The target is an Hpt domain protein from Rhodobacterales, possibly one domain of a longer chain: MIDWARVRELQDEIGADDFGEIVEVFMEEVEAAIGALPDADKGSELEELMHLIKGCAWNLGFRELGKLCAAGEAAAEAGNGGSVDIDAVMQAFEAAQKVFTEGLQEQRVA

The starting binder is a nanobody: QVQLQESGGGLVQPGGSLRLSCAASGDISRIPNIGWYRQSPGKQRELVATILAGIVPIHVYSVKGRFTISRENAKNAWYLQMNSLKPEDTGVYYCHAFLDYENHSWGQGTQVTVSS

Predicted structure:
């Protein structure tokens, strides 16, 4: 679900304060992009949204969301954006966000 | 795959400035993370600065306020402006692209030497 090794690597490289800021920025960007998906054209708008979500997902260790968005980006680029399962993308984000938030809260309590 | 080439390294006195450039062989607007690492003799390669997800520029503590990463998508390039250089900044600087979990690209490296 979450690549915690990637999360730890990023935390160690950039520091706790910068990591916290990045999490806030990326969550805001992904939430906005998810909200835009229903109205996006199936070409360049979808491709850009998939790319943005993918980049954030990979940095936060959201492996499943990253895979779905990489596939969605490629499909939109190839003219097959209509085949992208937007509901699966939304569900993958919700699942990852829950696990990630609970995992970070456990770190803060310790 | 994308090929990367650094330029702009050299010899400079303490307090001086250099600007490193990374030229990419293809479109960088789709690369999730781009950045700069450095390696001093006898040490492991370490992060210097990165732009994460095309959104957030990050500079490690030792270079904050002195180094600035930037990108120019139209030229398929990114840069590292290095000011107030110190002898501790001496090393080989590599540009880096994270394409996905399985695919990273590295340049060949450019030498930066800060010495009196």

The site is largely helical. In the starting complex, CDR2 lies on a hydrophobic patch around target Ile22, Val25 and Phe26, while CDR1 and CDR3 meet at target Trp58. Residues are numbered sequentially along each chain, not by an antibody scheme. All structures and outcomes come from computed predictions, not measurements. Each step modifies the template, the best design so far.

Step 1 introduces I31V+N33R in CDR1, where Ile31 grazes target His51 and Asn33 hydrogen-bonds to target Asn59. The variant is predicted to be a weaker binder than the template. Val31 has no stable contact, and Arg33 keeps the hydrogen bond but lies near target Arg6, so charge repulsion may contribute.

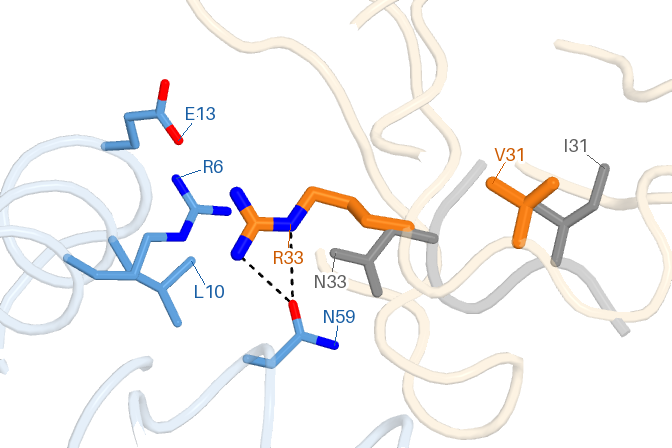
N33R and I31V beside target Arg6, Leu10, Glu13 and Asn59, with old side chains gray, new ones orange and target residues blue. These views use one predicted model apiece and draw its polar contacts as dashes; the text counts only contacts that most of the models share.

Step 2 is V56Y+N103G. Val56, in CDR2, rests on target Val25 and Phe26, whereas Asn103, in CDR3, has no lasting contact. The model indicates a stronger interface, and the variant becomes the template. Tyr56 additionally reaches target Ile22 and Glu21, hydrogen-bonding to the latter. Since Gly103 remains unengaged, this wider coverage is the likelier cause, although it is not tested alone.

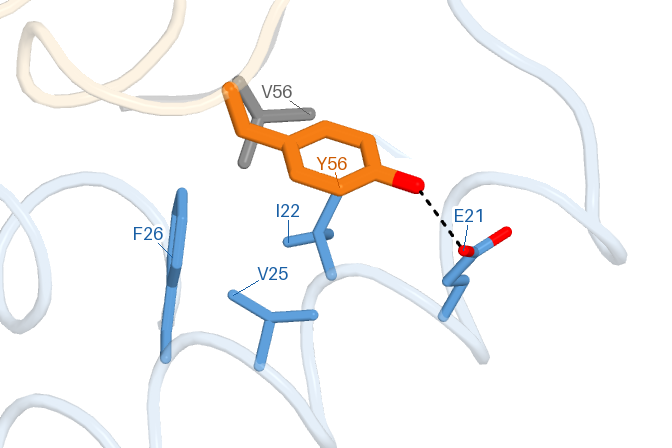
V56Y with target Glu21, Ile22, Val25 and Phe26.

Step 3, S29D+I31E, changes two CDR1 residues at target His51: Ser29 forms a backbone hydrogen bond with it, and Ile31 brushes it. The variant is dropped, as it is expected to bind worse. Asp29 forms a salt bridge with target Lys54 and Glu31 lies against His51, but lost packing elsewhere, including at target Trp58 and Asn59, may outweigh both.

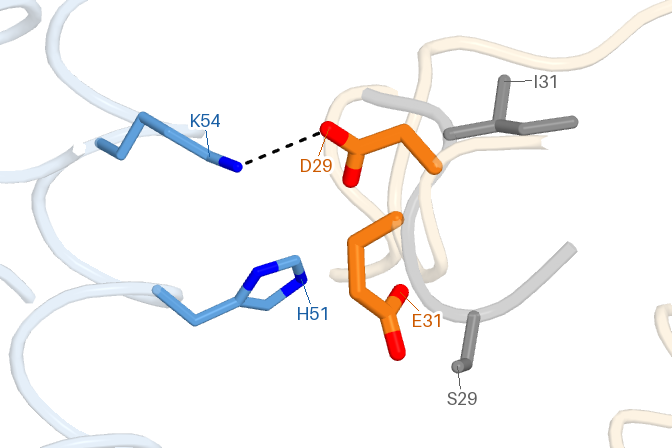
S29D and I31E near target His51 and Lys54, with the old binder laid onto the new pose.

Step 4, Y56F+L99D, removes the hydroxyl that bonds to target Glu21 and replaces a CDR3 leucine that skims target Trp58. Predicted binding is weaker than the template's. Phe56 keeps the packing without the hydrogen bond, Asp99 finds no steady partner, and binder Pro32 and Tyr101 lose their packing against Trp58. Either the missing hydroxyl or the new charge could be responsible.

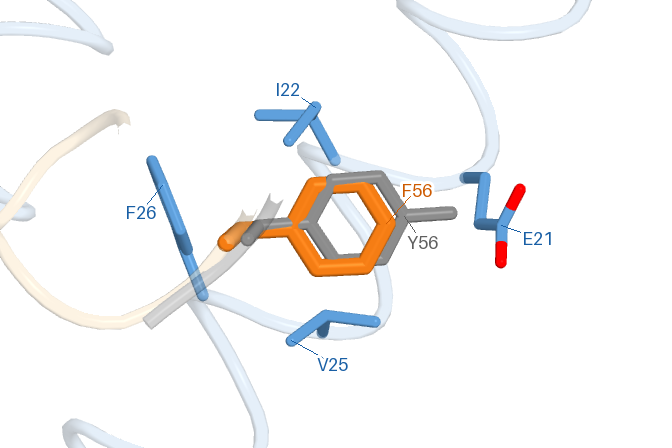
Y56F with target Glu21, Ile22, Val25 and Phe26.

Step 5 applies R30E+P32H+N33S to CDR1. Arg30 forms salt bridges with target Glu47 and Glu73, Pro32 sits on target Trp58, and Asn33 bonds to target Asn59. The modelled interface strengthens, and all three substitutions are carried forward. Glu30 only grazes target Lys54, but His32 covers target Gly55 and Trp58 and joins Ser33 in bonding to Asn59. A closer fit here may be worth more than the lost salt bridges.

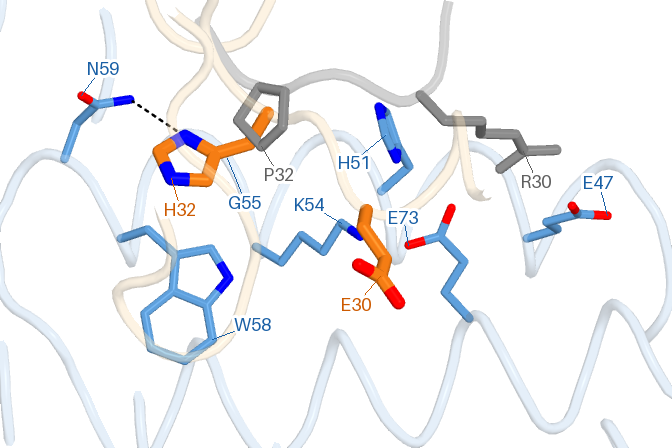
P32H and R30E among target Glu47, Lys54, Gly55, Trp58, Asn59 and Glu73.

Step 6, E30N+Y56H, alters the marginal contact with target Lys54 and the tyrosine covering target Glu21, Ile22, Val25 and Phe26. The variant is discarded, with far worse predicted binding. No reliable pose emerges, so contacts cannot explain the loss, though the smaller, more polar histidine may suit the patch poorly.

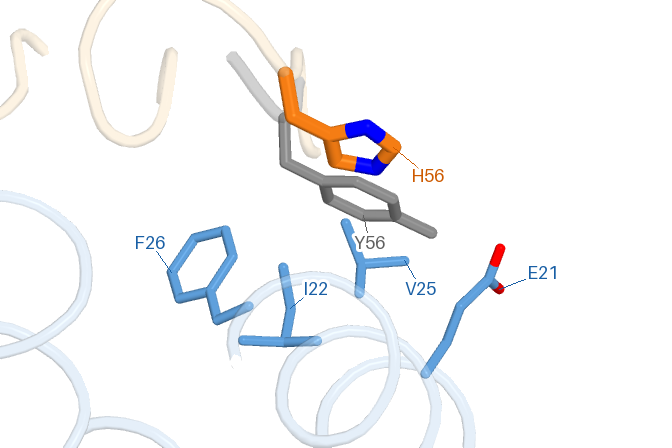
Y56H laid onto the earlier design's pose, with target Glu21, Ile22, Val25 and Phe26.

Step 7 is S33G+L52I+I58V. Ser33 bonds to target Asn59; in CDR2, Leu52 touches target Leu10, Ile22, Phe26 and Asn59, and Ile58 touches target Ile14, Asp18 and Ile22. The variant is computed to be a far weaker binder and cannot be placed with confidence. The patch may be sensitive to side-chain shape, or the serine's hydrogen bond may be missed.

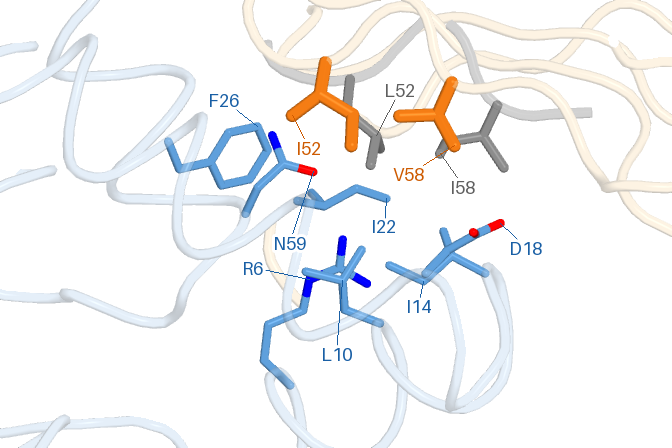
L52I and I58V among target Leu10, Ile14, Asp18, Ile22, Phe26 and Asn59.

Step 8 is S29D+F98W+D100S. Ser29 now has a backbone hydrogen bond with target Lys54. In CDR3, Phe98 lies on target Arg6, and Asp100 pairs with target Lys54 and hydrogen-bonds to target Trp58. According to the model, the interface weakens greatly. Trp98 reaches target Arg6 and Glu9, Asp29 keeps the backbone bond but approaches target Glu73 and Glu77, and Ser100 merely packs against Trp58. Repulsion and the lost salt bridge are both plausible causes.

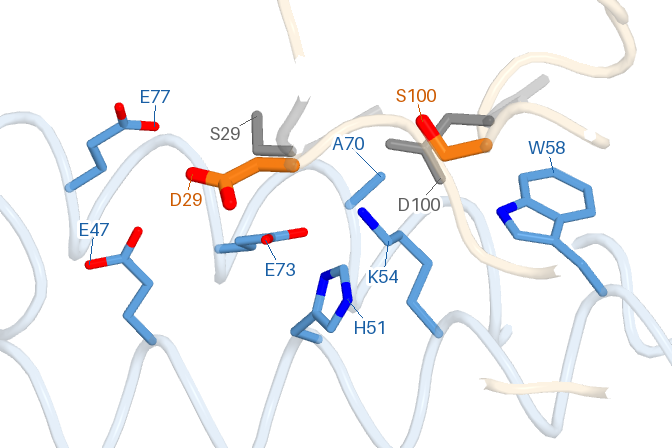
D100S and S29D near target Lys54, Trp58, Glu73 and Glu77.

Step 9, F98I+E102I, replaces the ring on target Arg6 and a CDR3 glutamate that pairs with target Arg63 while lying near target Asp3. The variant is set aside, being expected to bind far worse. Its pose is uncertain, but any relief of repulsion apparently fails to repay the loss of ring and salt bridge.

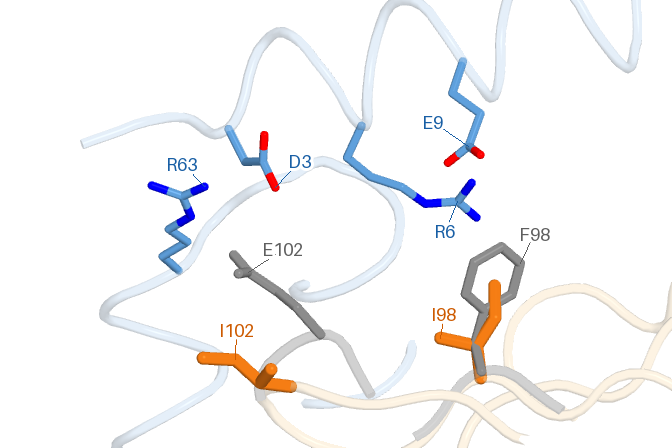
E102I and F98I laid onto the earlier design's pose, with target Asp3, Arg6, Glu9 and Arg63.

Step 10 is S29V+L52H+D100E. Ser29 and Asp100 both engage target Lys54, and binder Leu52 sits among target Leu10, Ile22 and Phe26. The prediction is a much weaker binder than the template, without a dependable pose. Placing polar histidine in hydrophobic surroundings is a likely cost, although the three effects cannot be separated.

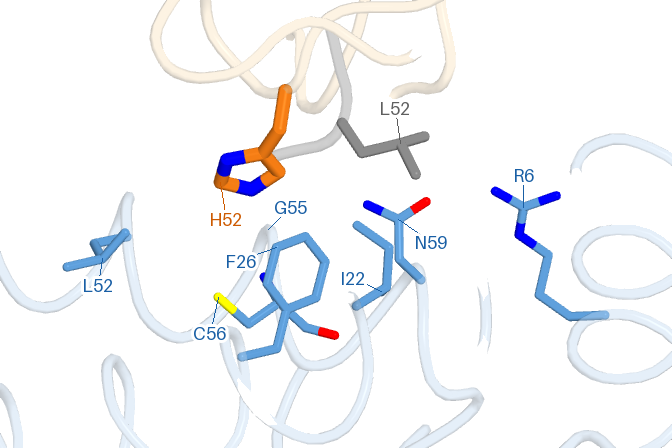
L52H laid onto the earlier design's pose, with target Ile22, Phe26, Gly55, Cys56 and Asn59.

Step 11, H32L+S33N, changes the histidine on target Gly55 and Trp58 and the adjacent serine, both hydrogen-bonded to target Asn59. The model finds a stronger interface, and this variant becomes the template. Leu32 spans target Lys54, Gly55 and Trp58, the restored Asn33 bonds to Asn59, and binder Phe98 gains contact with Trp58 and Asn59. The pair seems to divide the work, with leucine covering the helix and asparagine supplying the polar bond.

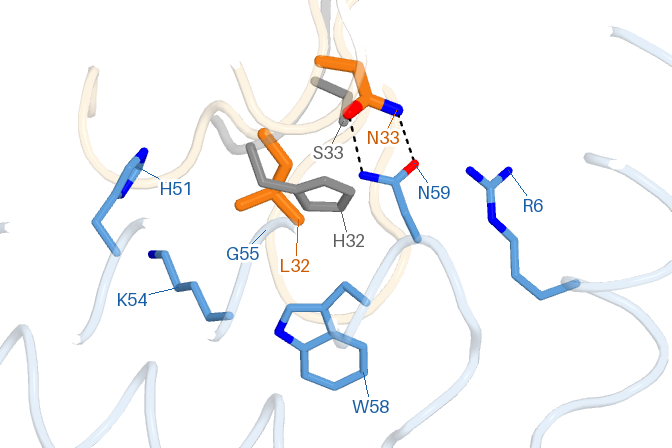
H32L and S33N with target Lys54, Gly55, Trp58 and Asn59.

Step 12 is D100N+Y101L. Asp100 holds the salt bridge to target Lys54, and Tyr101 lies across target Trp58, Lys67 and Ala70. The variant is rejected, as its computed binding is far worse. Asn100 hydrogen-bonds to Trp58 instead, and Leu101 touches only that tryptophan, suggesting that the charge, the ring's reach or both matter.

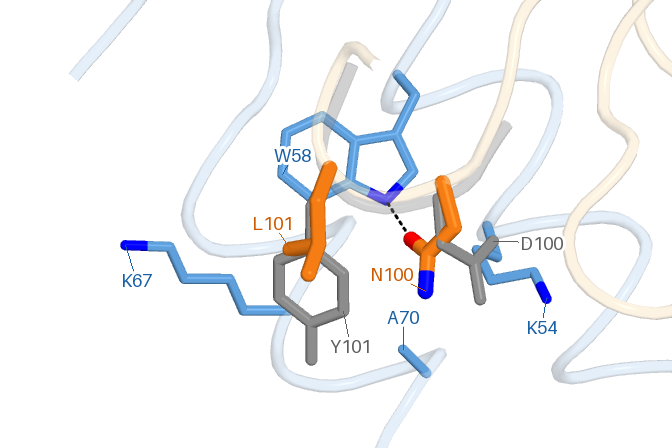
D100N and Y101L with target Lys54, Trp58, Lys67 and Ala70.

Step 13, L32N+Y56K, replaces the leucine on target Lys54, Gly55 and Trp58 and the tyrosine on target Glu21, Ile22 and Val25. Predicted binding is about the same as the template's, which is retained. Asn32 touches only Gly55, while Lys56 packs against Ile22 and forms a salt bridge with Glu21. That bridge, with a regained hydrogen bond from binder Asp100 to target Trp58, may offset the reduced packing.

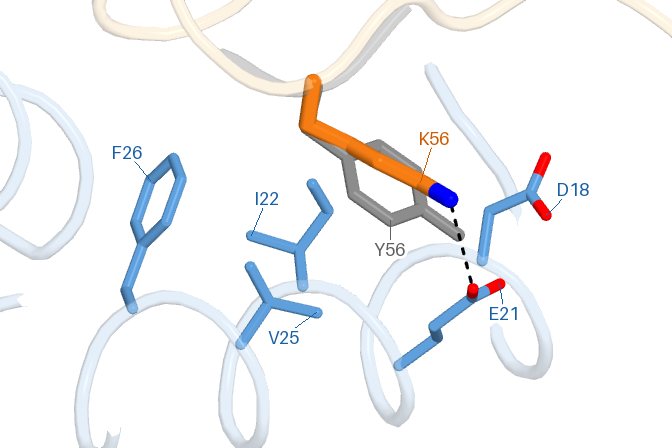
Y56K with target Asp18, Glu21, Ile22, Val25 and Phe26.

Step 14, L52F+I55Y, enlarges two CDR2 residues: Leu52, on target Leu10 and Phe26, and Ile55, on target Phe26 and Glu29. The modelled interface weakens. Phe52 adds target Ile14 and Ile22, and Tyr55 adds target Val25, yet binder Ala53 loses target Cys56. The bulkier rings may keep the loop from seating closely.

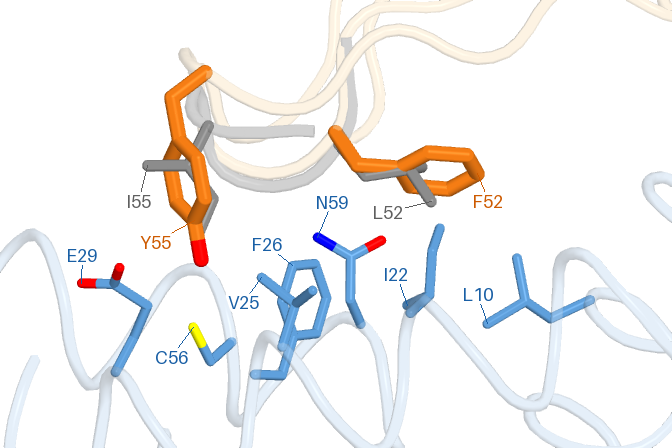
L52F and I55Y among target Leu10, Ile22, Val25, Phe26, Glu29 and Cys56.

Step 15 is S29D+A53G+I58S. Ser29 bonds to target Lys54, Ala53 fits against target Phe26, Gly55 and Cys56, and Ile58 meets target Ile14 and Asp18. The variant is dropped, with much poorer binding expected. No trustworthy pose is available, but stripping hydrophobic surface from CDR2 is a reasonable explanation, and the added aspartate may contribute.

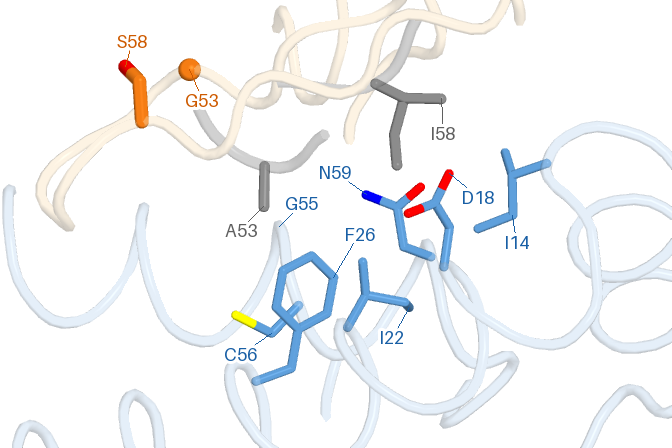
A53G and I58S laid onto the earlier design's pose, with target Ile14, Asp18, Phe26, Gly55 and Cys56.

Step 16, F98L+Y101K, replaces two CDR3 aromatics: Phe98, on target Arg6, Trp58 and Asn59, and Tyr101, on target Trp58, Lys67 and Ala70. The variant is predicted to be a far weaker binder. Leu98 hardly reaches Arg6 and Lys101 only brushes Trp58, so the broad rings probably supply packing that these side chains cannot.

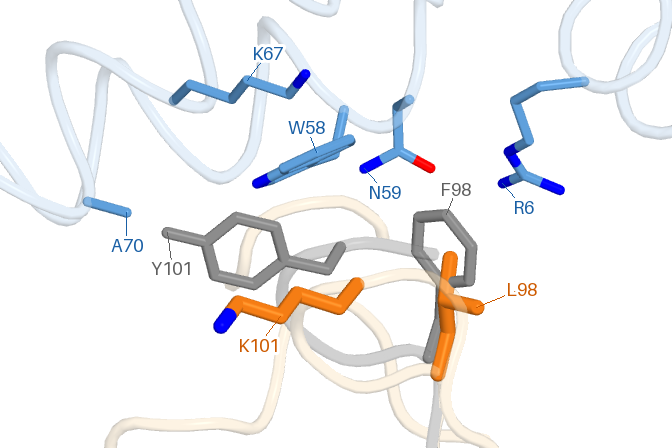
F98L and Y101K with target Arg6, Trp58, Asn59, Lys67 and Ala70.

Step 17 is Y56K+I58A. Tyr56 covers target Glu21, Ile22 and Val25, and Ile58 rests on target Ile14 and Asp18. The model reports a greatly weakened interface. The pose shifts, Lys56 pairs with target Glu48, and Ala58 holds no stable contact. Because Y56K is tolerated in step 13, truncating the isoleucine is the likelier cause, although that step also carries L32N.

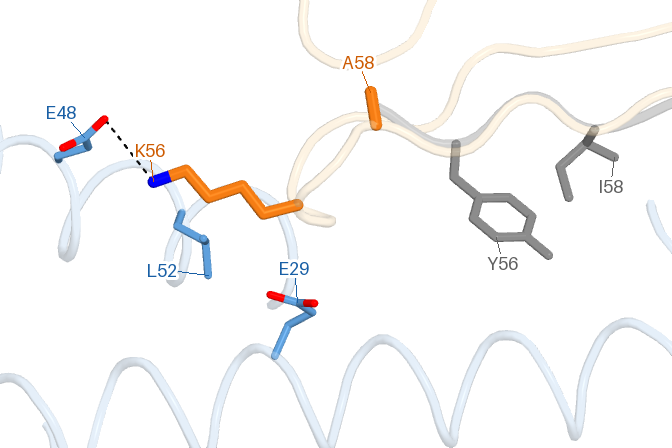
Y56K and I58A with target Glu29, Glu48 and Leu52, the old binder laid onto the new pose.

Step 18, N33V+F98R+Y101R, replaces the asparagine bonded to target Asn59 and both CDR3 rings on target Trp58. The variant is not kept, since it is computed to bind far worse. Its placement is unresolved, but beyond the lost bond and rings, the arginines could be repelled by target Arg6, Arg63 and Lys67.

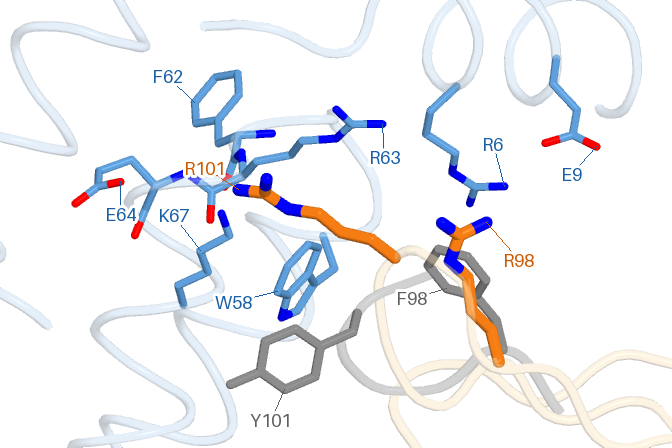
F98R and Y101R laid onto the earlier design's pose, with target Arg6, Trp58, Arg63 and Lys67.

The best design overall comes from step 11. It carries R30E+P32L+V56Y+N103G and is predicted to bind far better than the starting nanobody: QVQLQESGGGLVQPGGSLRLSCAASGDISEILNIGWYRQSPGKQRELVATILAGIYPIHVYSVKGRFTISRENAKNAWYLQMNSLKPEDTGVYYCHAFLDYEGHSWGQGTQVTVSS

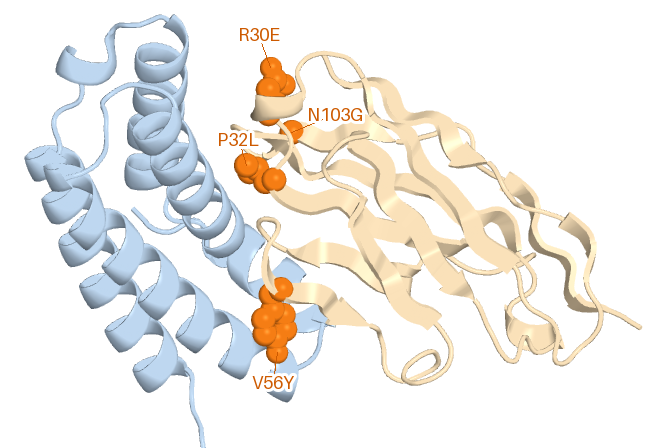
The final complex, with the target pale blue, the binder pale orange and side chains that differ from the start as orange spheres.

The predictions favor a binder that holds two neighboring surfaces. On the hydrophobic patch around target Phe26, they favor the closely fitting aliphatic side chains of binder Leu52, Ala53, Ile55 and Ile58. Position 56 suits a residue long enough to reach target Glu21, with tyrosine in the best design and lysine tolerated in one combination. Framework Tyr37 and Leu47 add contacts with target Glu13, and framework Lys64 pairs with target Asp18.

Around target Trp58, the predictions favor leucine at binder position 32, a compact hydrogen-bonding partner for target Asn59 at 33, and aromatic rings at 98 and 101. Acidic residues at 100 and 102 complement target Lys54 and Arg63, whereas the original salt bridges from position 30 appear dispensable.

They disfavor trimming, enlarging or adding polarity to the aliphatic residues of CDR2, removing the CDR3 rings, bringing positive charge near target Arg6, and placing aspartate at binder position 29. Because every step combines substitutions, each preference is an inference from the variants taken together.